Editing an antibody against a bacterial ferredoxin domain

The target, a bacterial 4Fe-4S ferredoxin-type domain-containing protein: MKKLTIDETYCKGCGLCVDACPKGLLALCEEINRLGFTPATISPENLEACVSCALCAQVCPDVAIRVAREVKEK

The starting antibody Fv: VH: EVQLVQSGPEVKKPGASIKVSCRASGYTSTNYLITWVRQAPGQGLEWMGWIFMRTGKANSAQKFQGRVTMTTDTSTSTAYMEVRSLRSDDTAVYYCARLGNSIRSYYRYDYWGQGTLVTVSS VL: DIVMTQSPLSLPVTLGQPASISCRSSRGLVNFAGISLLNWFQQRPGQSPRRLIHNASRRDSGVPDRFSGSGSRTDFTLKISRVEAEDVGVYYCMQRRVTPKTFGQGTKVEIK

A model of the two together, with the target as the first chain:
Amino acid sequence: MKKLTIDETYCKGCGLCVDACPKGLLALCEEINRLGFTPATISPENLEACVSCALCAQVCPDVAIRVAREVKEK
Amino acid sequence: EVQLVQSGPEVKKPGASIKVSCRASGYTSTNYLITWVRQAPGQGLEWMGWIFMRTGKANSAQKFQGRVTMTTDTSTSTAYMEVRSLRSDDTAVYYCARLGNSIRSYYRYDYWGQGTLVTVSS
Amino acid sequence: DIVMTQSPLSLPVTLGQPASISCRSSRGLVNFAGISLLNWFQQRPGQSPRRLIHNASRRDSGVPDRFSGSGSRTDFTLKISRVEAEDVGVYYCMQRRVTPKTFGQGTKVEIK
């Protein structure tokens, strides 16, 4: 189940992906992580609404976002 | 200091195209979005779309798809917005902007170009 | 598209008096993290727009504290506690929740 994956350890919280998502599905975390950043995140509900357009990944300067179409288990 | 400088005003006939430039200076990277907004005379603001300066990836409002092309030249830190098949209702001031979005430092300021008046008349 | 409706569209005010501008959206602007994705812009005569307020209530850097934003979900307000001559212009709300981003019609503030 991996339409969209964010690696919080790489994301420095620039917010470009939040603005890039046409459905408004991403947000920045409110709390600082162990590295001092507020990484991007997506709720389980919003992950269901994701259409795998990859605009968020394509604007990510930290290369922290991976997008794939959902793949069913065999 | 961060600045966005746009190309000068132009007068066009219906059916022509226009390419507006927006040069960014004072930035240390290309990791930002340039947003295009237009304003018809005496009217409000209309969002057109954005382009990511580093890669040229763009996204625009549905009503402009098919007629509007956005591009970048990273070597000159310049974004371009082209409107084809101009109509009289495309007469407007066209703005480029970098709208800050980071919760931390980036949304302290937005930066706007001075605007480019495009007049479409027969 | 999310429709943004401002009122009033024209707002004559007396210097030193408060001003209040309303903005209503056709859909909720709060994201799953509780942030209202609504900005306010000012456009002085002959100038480019300038953002005043982001995320409904947060002032941008350099914006005087006489400007404040409030509201929730679909109903938002921009207030100027004491209008100064430099505040003349048109004010726009804008949602950035979904594409296309959309502005209200604008509210023209003038000194009467």
């Amino acid at each position: 189940m991996k339409k969209l994956t964010i690696d919080e350890t790489y994301c420095k919280g620039c917010g470009l992906c939040v603005d890039a998502c046409p459905k408004g599905l991403l947000a920045l975390c409110e709390e600082i992580n162990r590295l001092g950043f507020t990484p991007a995140t997506i709720s389980p509900e919003n992950l269901e609404a994701c259409v795998s357009c990859a605009l968020c990944a394509q604007v990510c300067p930290d290369v922290a976002i991976r997008v794939a179409r959902e793949v069913k288990e065999k | 200091e961060v600045q966005l400088v746009q190309s000068g005003p132009e007068v066009k006939k219906p059916g022509a195209s226009i390419k507006v430039s927006c040069r960014a200076s004072g930035y240390t990277s290309t990791n930002y979005l340039i947003t295009w907004v237009r304003q018809a005379p005496g009217q409000g603001l209309e969002w057109m779309g954005w382009i990511f300066m580093r890669t040229g990836k763009a996204n625009s409002a549905q009503k402009f798809q098919g007629r509007v092309t956005m591009t970048t030249d990273t070597s000159t830190s310049t974004a371009y917005m082209e409107v084809r098949s101009l109509r009289s209702d495309d007469t407007a001031v066209y703005y480029c902007a970098r709208l800050g979005n980071s919760i931390r430092s980036y949304y302290r300021y937005d930066y706007w170009g001075q605007g480019t008046l495009v007049t479409v008349s027969s | 598209d999310i429709v943004m409706t401002q009122s009033p569209l024209s707002l004559p005010v007396t210097l030193g008096q408060p001003a209040s501008i309303s903005c209503r959206s056709s859909r909720g602007l709060v994201n799953f993290a509780g942030i209202s994705l609504l900005n306010w812009f000012q456009q002085r005569p002959g100038q480019s727009p300038r953002r005043l307020i982001h995320n409904a209530s947060r002032r941008d850097s350099g914006v005087p504290d006489r400007f404040s934003g409030s509201g929730s979900r679909t109903d938002f307000t921009l207030k100027i506690s004491r209008v100064e001559a430099e505040d003349v212009g048109v004010y726009y709300c804008m949602q950035r929740r979904v594409t296309p981003k959309t502005f209200g019609q604008g509210t023209k503030v003038e000194i009467k």

Residues marked VH or VL belong to the antibody, and all others to the target. Numbering runs sequentially along each chain and follows no antibody scheme. Every structure here is computed, as is every verdict on binding; nothing is measured.

The site combines helical target residues, including Leu16, Asp19, Ala20, Leu55, Gln58 and Val59, with neighbouring loops. At the start, VH Trp50 and VH Phe52 cover a largely hydrophobic patch around Val59, VL Phe32 lies across Leu26, Ala27 and Thr41 to Ser43, and VL Arg96 forms a salt bridge with Asp19. Each mutant is made from, and compared with, the best design so far, called the incumbent.

Q: VH Asn101 to Met with VL Phe32 to Pro: keep or toss, binding-wise?

A: Toss; predicted binding worsens sharply. In the incumbent, VH Asn101 in CDR-H3 only grazes Cys14, Gly15 and Leu16, while VL Phe32 in CDR-L1 makes broad contact around Ala27 and Thr41. The mutant cannot be placed reliably on the target. Proline removes the aromatic surface and restricts the backbone, a plausible cause, but methionine may share the blame.

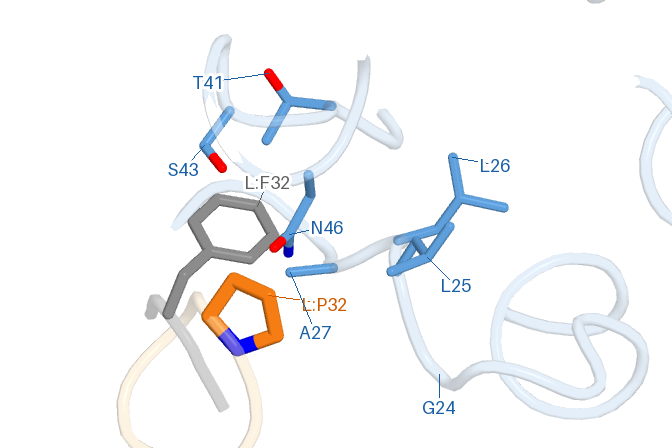
VL Phe32 to Pro near target Leu26, Ala27 and Thr41, with the old side chain gray, the new one orange and the target's residues blue. The close-ups each come from a single predicted structure, whose polar contacts are dashed; the description keeps to bonds found in a majority of the models.

Q: Would VH Tyr32 to Phe with VH Leu99 to Met strengthen how the binder grips the target?

A: No, predicted binding stays roughly where it is, and so does the incumbent. VH Tyr32 in CDR-H1 just brushes Leu16, and phenylalanine holds no lasting contact. Neither leucine nor methionine at VH 99 engages the target. These conservative edits seem to have little to disturb.

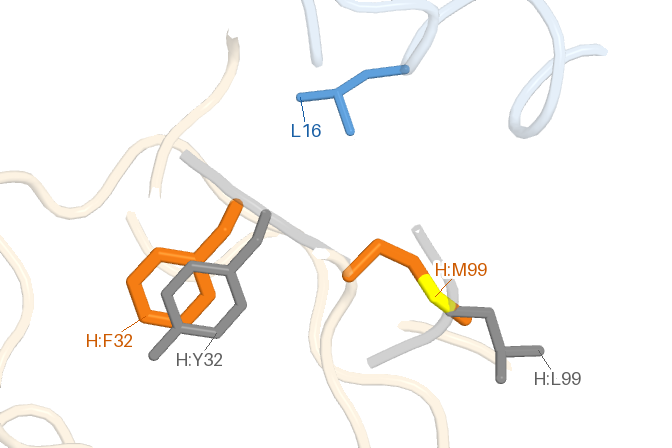
VH Tyr32 to Phe and VH Leu99 to Met, shown with target Leu16.

Q: Does VH Phe52 to Trp with VH Ser102 to Gln weaken binding?

A: Yes, greatly, in the prediction, so both edits are dropped. VH Phe52 in CDR-H2 nestles against Leu16, Gln58 and Val59, while VH Ser102 in CDR-H3 has no regular partner. The mutant yields no trustworthy binding arrangement. Both edits add bulk, and tryptophan may overfill the phenylalanine's space, though neither is tested alone.

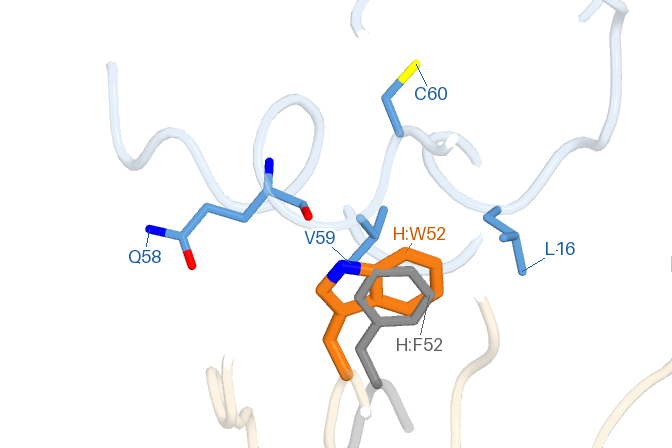
VH Phe52 to Trp beside target Leu16, Gln58 and Val59.

Q: Does VH Leu33 to Gly with VL Lys101 to Gln make this a better binder?

A: No, a much worse one by prediction, and the incumbent stays. VH Leu33 in CDR-H1 rests against Leu16, and VL Lys101 in CDR-L3 sits at the fringe of Asp19 and Cys21. The mutant's position on the target is uncertain. Glycine strips away hydrophobic surface and glutamine removes a positive charge near an acid; either could matter.

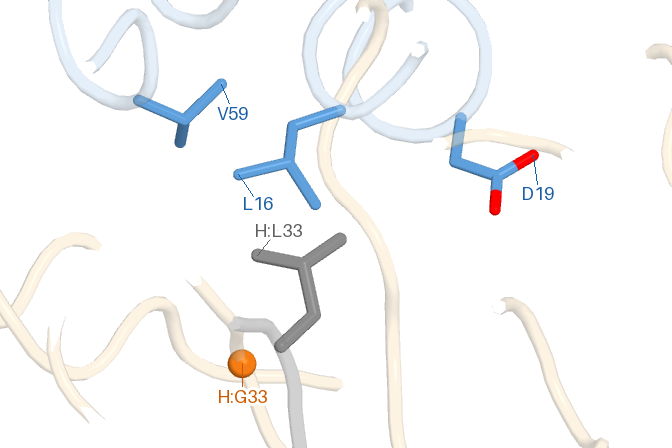
VH Leu33 to Gly, overlaid on the incumbent's pose, with target Leu16, Asp19 and Val59.

Q: If you tried VL Thr99 to Phe, what outcome for binding would you anticipate?

A: Essentially no predicted change, so threonine stays. This CDR-L3 residue touches Pro22 and hydrogen-bonds to it, backbone to backbone. Phenylalanine preserves both interactions and also reaches Ala20 and Cys21, while VL Lys101 gains a salt bridge with Asp19. The extra contacts bring no evident benefit, which suggests the backbone does the main work here.

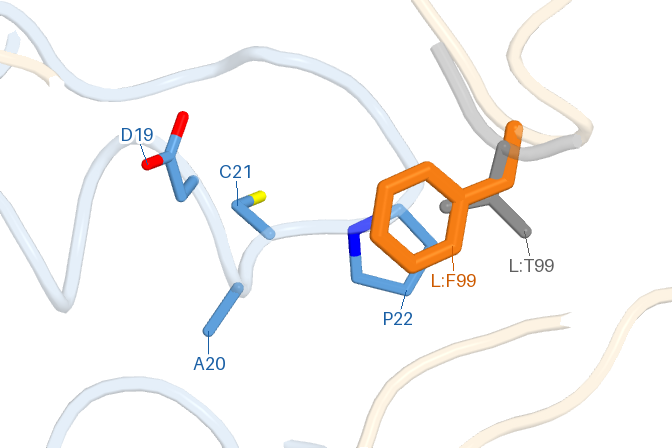
VL Thr99 to Phe alongside target Ala20, Cys21 and Pro22.

Q: VL Leu37 to Arg: keep or toss, binding-wise?

A: Keep; predicted binding improves greatly, and this mutant becomes the incumbent. The CDR-L1 leucine has no consistent target contact, and arginine only skims Val18 and Asp19. In CDR-H3, VH Ser102 gains a hydrogen bond to the Gly13 backbone and VH Tyr107 settles against Cys14. Meanwhile VH Lys57 and VH Asn59 leave Leu55, and VH Ile103 leaves Leu28. Positive charge near Asp19 may help, as may the rearranged CDR-H3 contacts, but the arginine's light touch alone does not explain so large a gain.

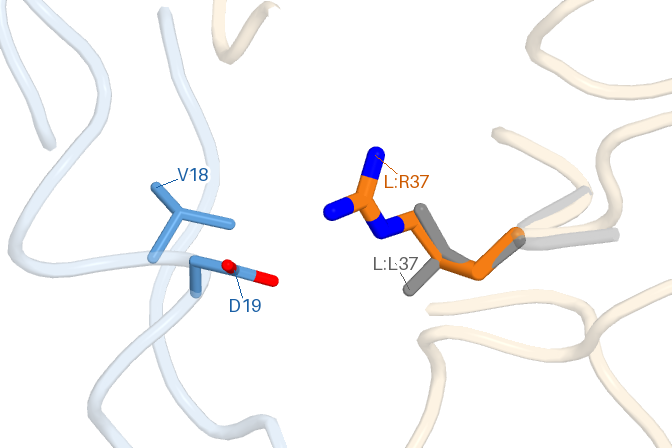
VL Leu37 to Arg near target Val18 and Asp19.

Q: Would VH Arg104 to Asn with VL Phe32 to Tyr strengthen the grip?

A: No, it weakens the predicted grip, and neither edit is kept. VH Arg104 in CDR-H3 brushes Ile32 and Thr38, whereas asparagine brushes Lys12 and Gly13. Tyrosine at VL 32 retains most of the ring's contacts and adds hydrogen bonds to Thr41 and the backbone of Thr41 and Ile42. VH Ser102 also meets Cys14. New hydrogen bonds need not repay the cost of taking polar groups out of water, but the loss could equally come from VH 104.

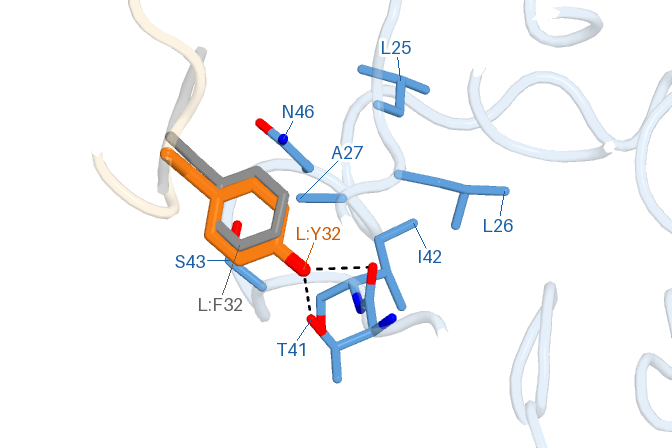
VL Phe32 to Tyr among target Leu26, Ala27, Thr41, Ile42 and Ser43.

Q: Does VH Asn31 to Asp with VL Ala33 to Leu weaken binding?

A: No, it strengthens predicted binding, and both edits enter the incumbent. Aspartate in CDR-H1 lies against Pro61 as asparagine does. In CDR-L1, leucine turns alanine's glancing contact with Ala27 into proper packing. VH Arg54 gains a hydrogen bond to the Pro61 backbone and VH Tyr107 reaches Leu16, while VL Arg97 loses its bond to the Lys23 backbone. Fuller hydrophobic contact at Ala27 is an appealing explanation, though the credit cannot be divided.

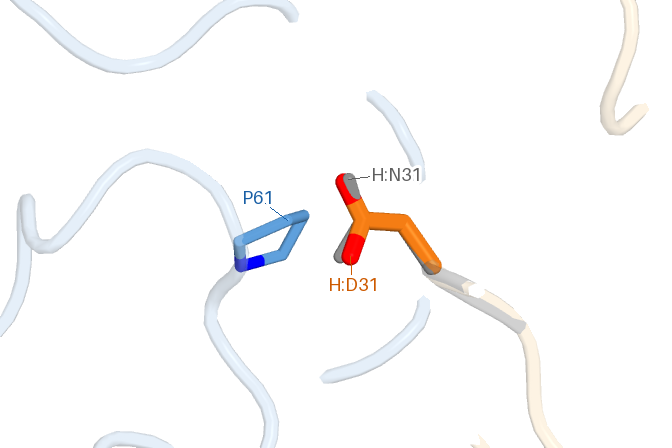
VH Asn31 to Asp next to target Pro61.

Q: Does VH Asp31 to Arg with VH Arg104 to Tyr make this a better binder?

A: No, a far worse one as modelled, so the pair is discarded. Arginine at VH 31 gives up the Pro61 contact, and tyrosine at VH 104 trades Ile32 and Thr38 for Asn33. The antibody shifts on the target, VH Phe52 loses Leu16, and VH Arg54 lets go of Pro61. The disturbance is widespread, and either edit could set it off.

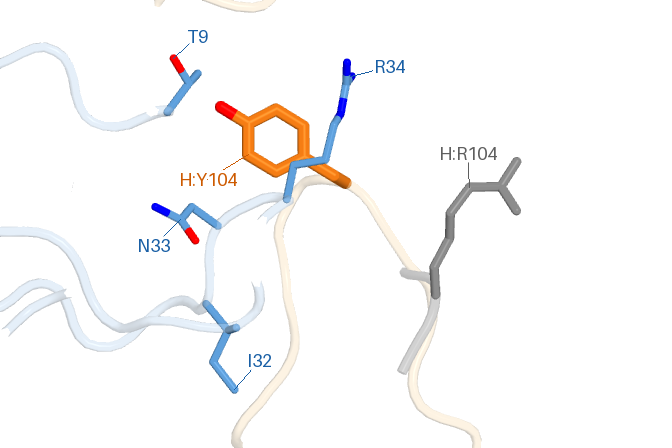
VH Arg104 to Tyr near target Ile32, Asn33 and Arg34, with the incumbent overlaid on the mutant's pose.

Q: If you tried VH Arg104 to Leu on its own, what would you anticipate for binding?

A: A steep predicted decline, so arginine stays. Arginine lies along Ile32 and Thr38, but leucine sits against Gly13 instead. VH Asn101 loses its contact with Asp19, and VH Tyr107 its contact with Leu16. A hydrophobic side chain here appears to unsettle the rest of CDR-H3, which would also fit the tyrosine result.

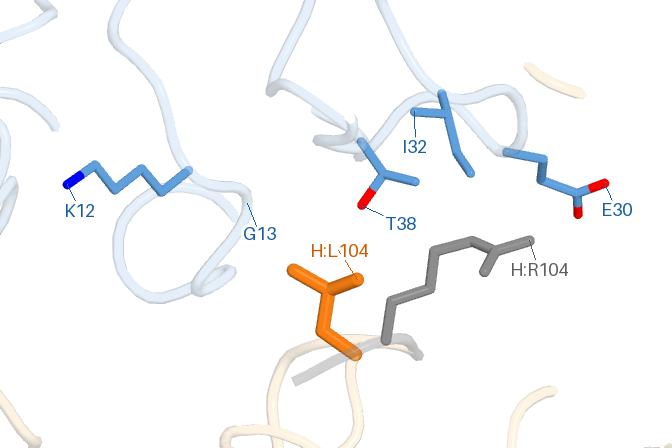
VH Arg104 to Leu with target Lys12, Gly13, Ile32 and Thr38.

Q: VL Ile35 to Val: keep or toss, binding-wise?

A: Either; predicted binding is unaffected, and the incumbent keeps isoleucine. Both side chains make only slight contact with Glu30 from CDR-L1. Trimming one carbon at this edge of the interface seems to cost little.

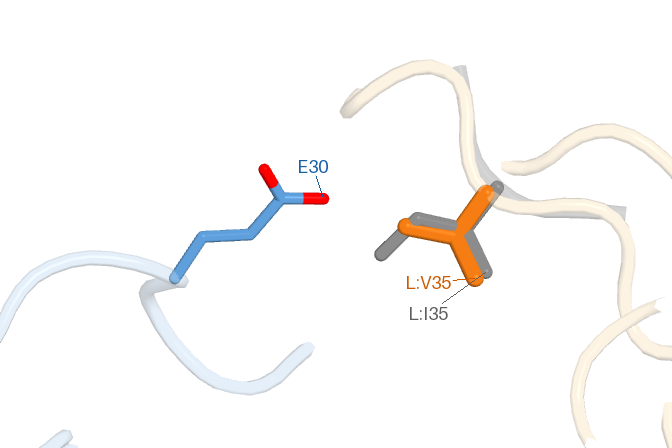
VL Ile35 to Val beside target Glu30.

Q: Would VL Arg97 to Leu with VL Thr99 to Glu strengthen the grip?

A: Yes, it strengthens predicted binding, making this mutant the incumbent. Leucine gives up arginine's hydrogen bond to the Gly24 backbone and only grazes Lys23 and Gly24. Glutamate preserves the packing and backbone bond with Pro22, as phenylalanine does. VH Asn101 gains a hydrogen bond to Asp19 but loses packing with Gly15, VH Ile103 settles against Ile32 and Thr38, and VH Arg54 slips away from Pro61. A less positive CDR-L3 may suit nearby Lys23, although no salt bridge to it appears and neither edit is isolated.

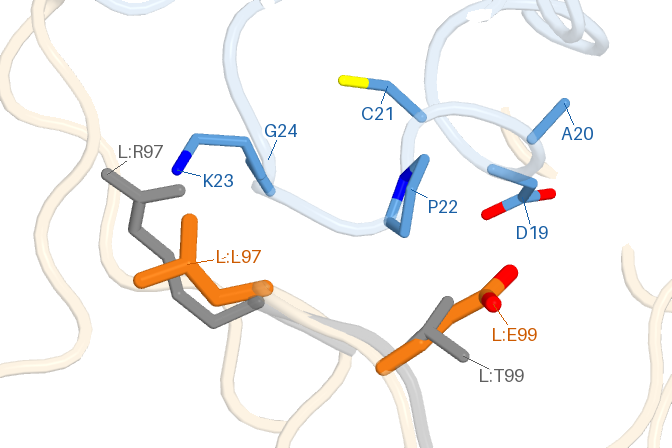
VL Arg97 to Leu and VL Thr99 to Glu along target Pro22, Lys23 and Gly24.

Q: Does VH Asp31 to Ile with VH Ile103 to His weaken binding?

A: Yes, the prediction says it does, and the incumbent stands. Isoleucine at VH 31 still meets Pro61, but histidine at VH 103 loses the contacts with Ile32 and Thr38. VH Leu33 gains Leu16, and VH Lys57 gains Leu55 as VH Trp50 loses it. The missing hydrophobic contact at VH 103 is the clearer suspect, but removing the aspartate may also count.

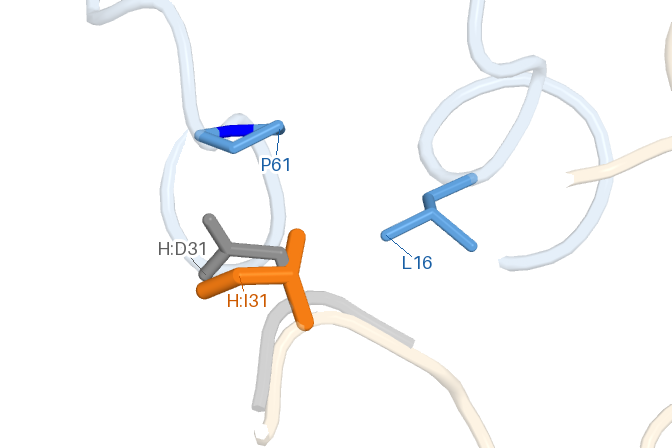
VH Asp31 to Ile with target Leu16 and Pro61.

Q: Does VH Arg54 to Lys with VH Thr55 to Asn make this a better binder?

A: No, it is predicted to be no different and is not carried forward. In CDR-H2, lysine loses arginine's faint contact with Cys60 and Pro61. Asparagine hydrogen-bonds to the backbone of Gln58, which threonine only brushes. VH Phe52 picks up Gln58 and VH Lys57 picks up Leu55. These small gains and losses may cancel, or simply matter little.

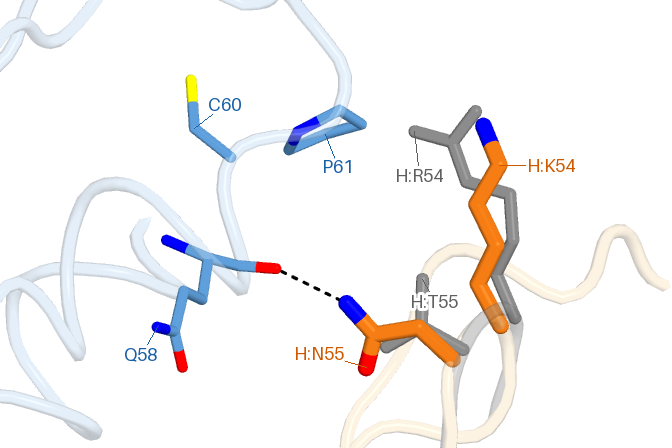
VH Arg54 to Lys and VH Thr55 to Asn near target Gln58, Cys60 and Pro61.

Q: If you tried VH Lys57 to Leu with VH Arg104 to Asp, what would you anticipate?

A: Essentially no change in computed binding, so the incumbent remains. Leucine in CDR-H2 exchanges lysine's hydrogen bond with Gln58 for contact with Leu55, while still touching Gln58. VH Arg104 in this incumbent lies against Lys12 and bonds to its backbone; aspartate only grazes it. Unless the edits offset each other, VH 104 can do without positive charge here. Polarity may matter more, though the asparagine mutant, with its accompanying edit, leaves that unsettled.

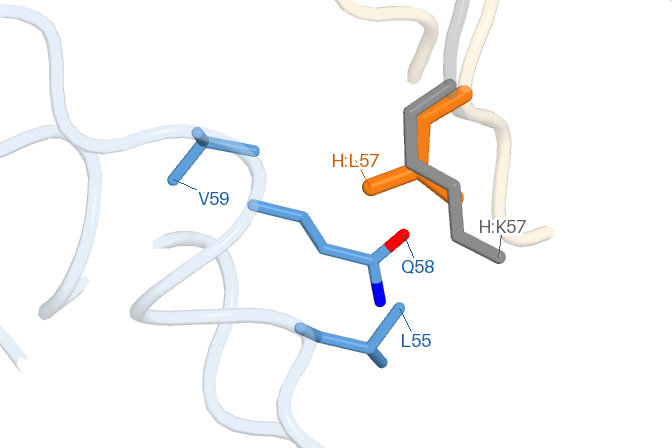
VH Lys57 to Leu beside target Leu55, Gln58 and Val59.

Q: VH Tyr107 to Glu: keep or toss, binding-wise?

A: Toss; predicted binding worsens. The CDR-H3 tyrosine covers Cys14 and Leu16, whereas glutamate finds no stable partner. VH Ser102 loses its hold on Gly13 and Cys14, and VH Ile103 loses Ile32. New contacts from VH Arg54 to Pro61 and VH Asn101 to Gly15 do not compensate. The ring probably both shields a nonpolar patch and steadies its own loop.

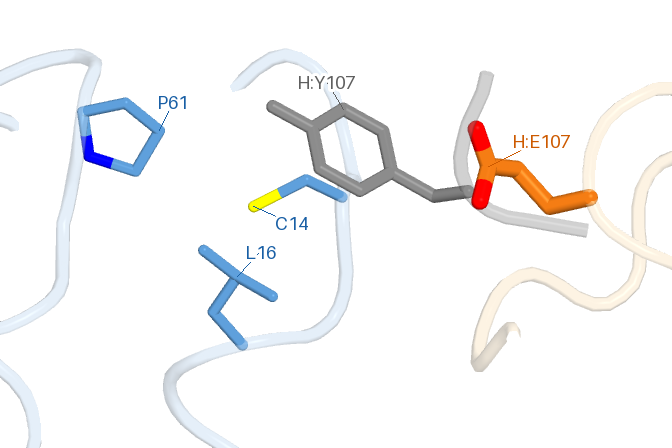
VH Tyr107 to Glu near target Cys14 and Leu16.

Q: Would VH Tyr107 to Ser with VL Phe32 to Tyr strengthen the grip?

A: No, the modelled grip weakens, and both edits are dropped. Serine replaces the ring's packing with a hydrogen bond to the Cys14 backbone. Tyrosine at VL 32 again bonds to Thr41 and Ile42, but loses Leu26. VL Arg37 gains a salt bridge with Asp19, yet VH Asn101 loses its Gly15 backbone bond and Asp19 packing, and VH Ile103 loses Ile32. Losing the VH 107 ring could explain the decline, as with glutamate. Tyrosine at VL 32 appears only in mutants predicted to be weaker, but never alone.

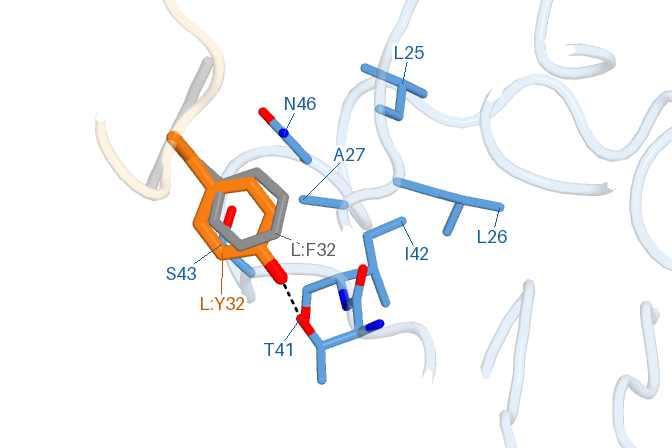
VL Phe32 to Tyr with target Leu26, Thr41, Ile42 and Ser43.

The best design overall carries VH Asn31 to Asp, VL Ala33 to Leu, VL Leu37 to Arg, VL Arg97 to Leu and VL Thr99 to Glu. It is predicted to bind far better than the start, with a confidently modelled interface.

Its sequence: VH: EVQLVQSGPEVKKPGASIKVSCRASGYTSTDYLITWVRQAPGQGLEWMGWIFMRTGKANSAQKFQGRVTMTTDTSTSTAYMEVRSLRSDDTAVYYCARLGNSIRSYYRYDYWGQGTLVTVSS VL: DIVMTQSPLSLPVTLGQPASISCRSSRGLVNFLGISRLNWFQQRPGQSPRRLIHNASRRDSGVPDRFSGSGSRTDFTLKISRVEAEDVGVYYCMQRLVEPKTFGQGTKVEIK

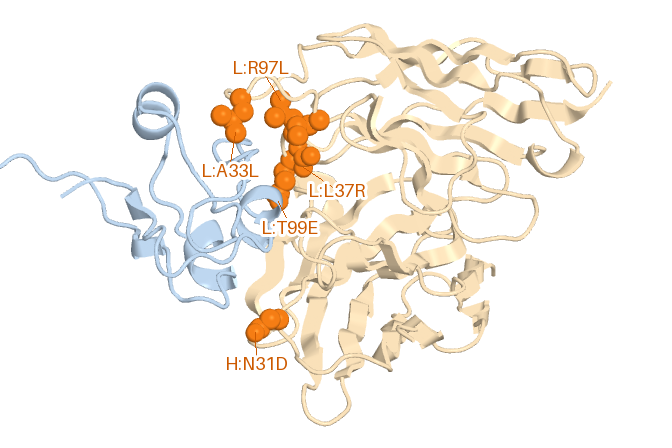
The whole final complex, with the target pale blue, the binder pale orange and side chains that differ from the start as orange spheres.

What does this target want? The predictions favor hydrophobic cover on its nonpolar patches: VH Leu33, VH Trp50 and VH Phe52 around Val59, VH Tyr107 over Cys14 and Leu16, VH Ile103 against Ile32 and Thr38, and VL Phe32 with VL Leu33 around Ala27. Of these, only VH Tyr107 is tested alone, and VH Trp50 is never edited.

Near Asp19, they favor positive charge, from VL Arg37 and the untested VL Arg96 salt bridge. Small polar residues at VH 101 and VH 102 bond to the Gly15 and Gly13 backbone, and VH 31 does well with aspartate beside Pro61. VL 99 keeps its backbone bond to Pro22 with varied side chains, and glutamate there paired with VL Leu97 is favored.

The predictions disfavor leucine, and possibly tyrosine, at VH 104, and loss of the ring at VH 107. With less certainty, they warn against proline or tyrosine at VL 32, glycine at VH 33, tryptophan at VH 52 and histidine at VH 103. Above all, they discourage trading established hydrophobic contact in CDR-H3 for an extra hydrogen bond.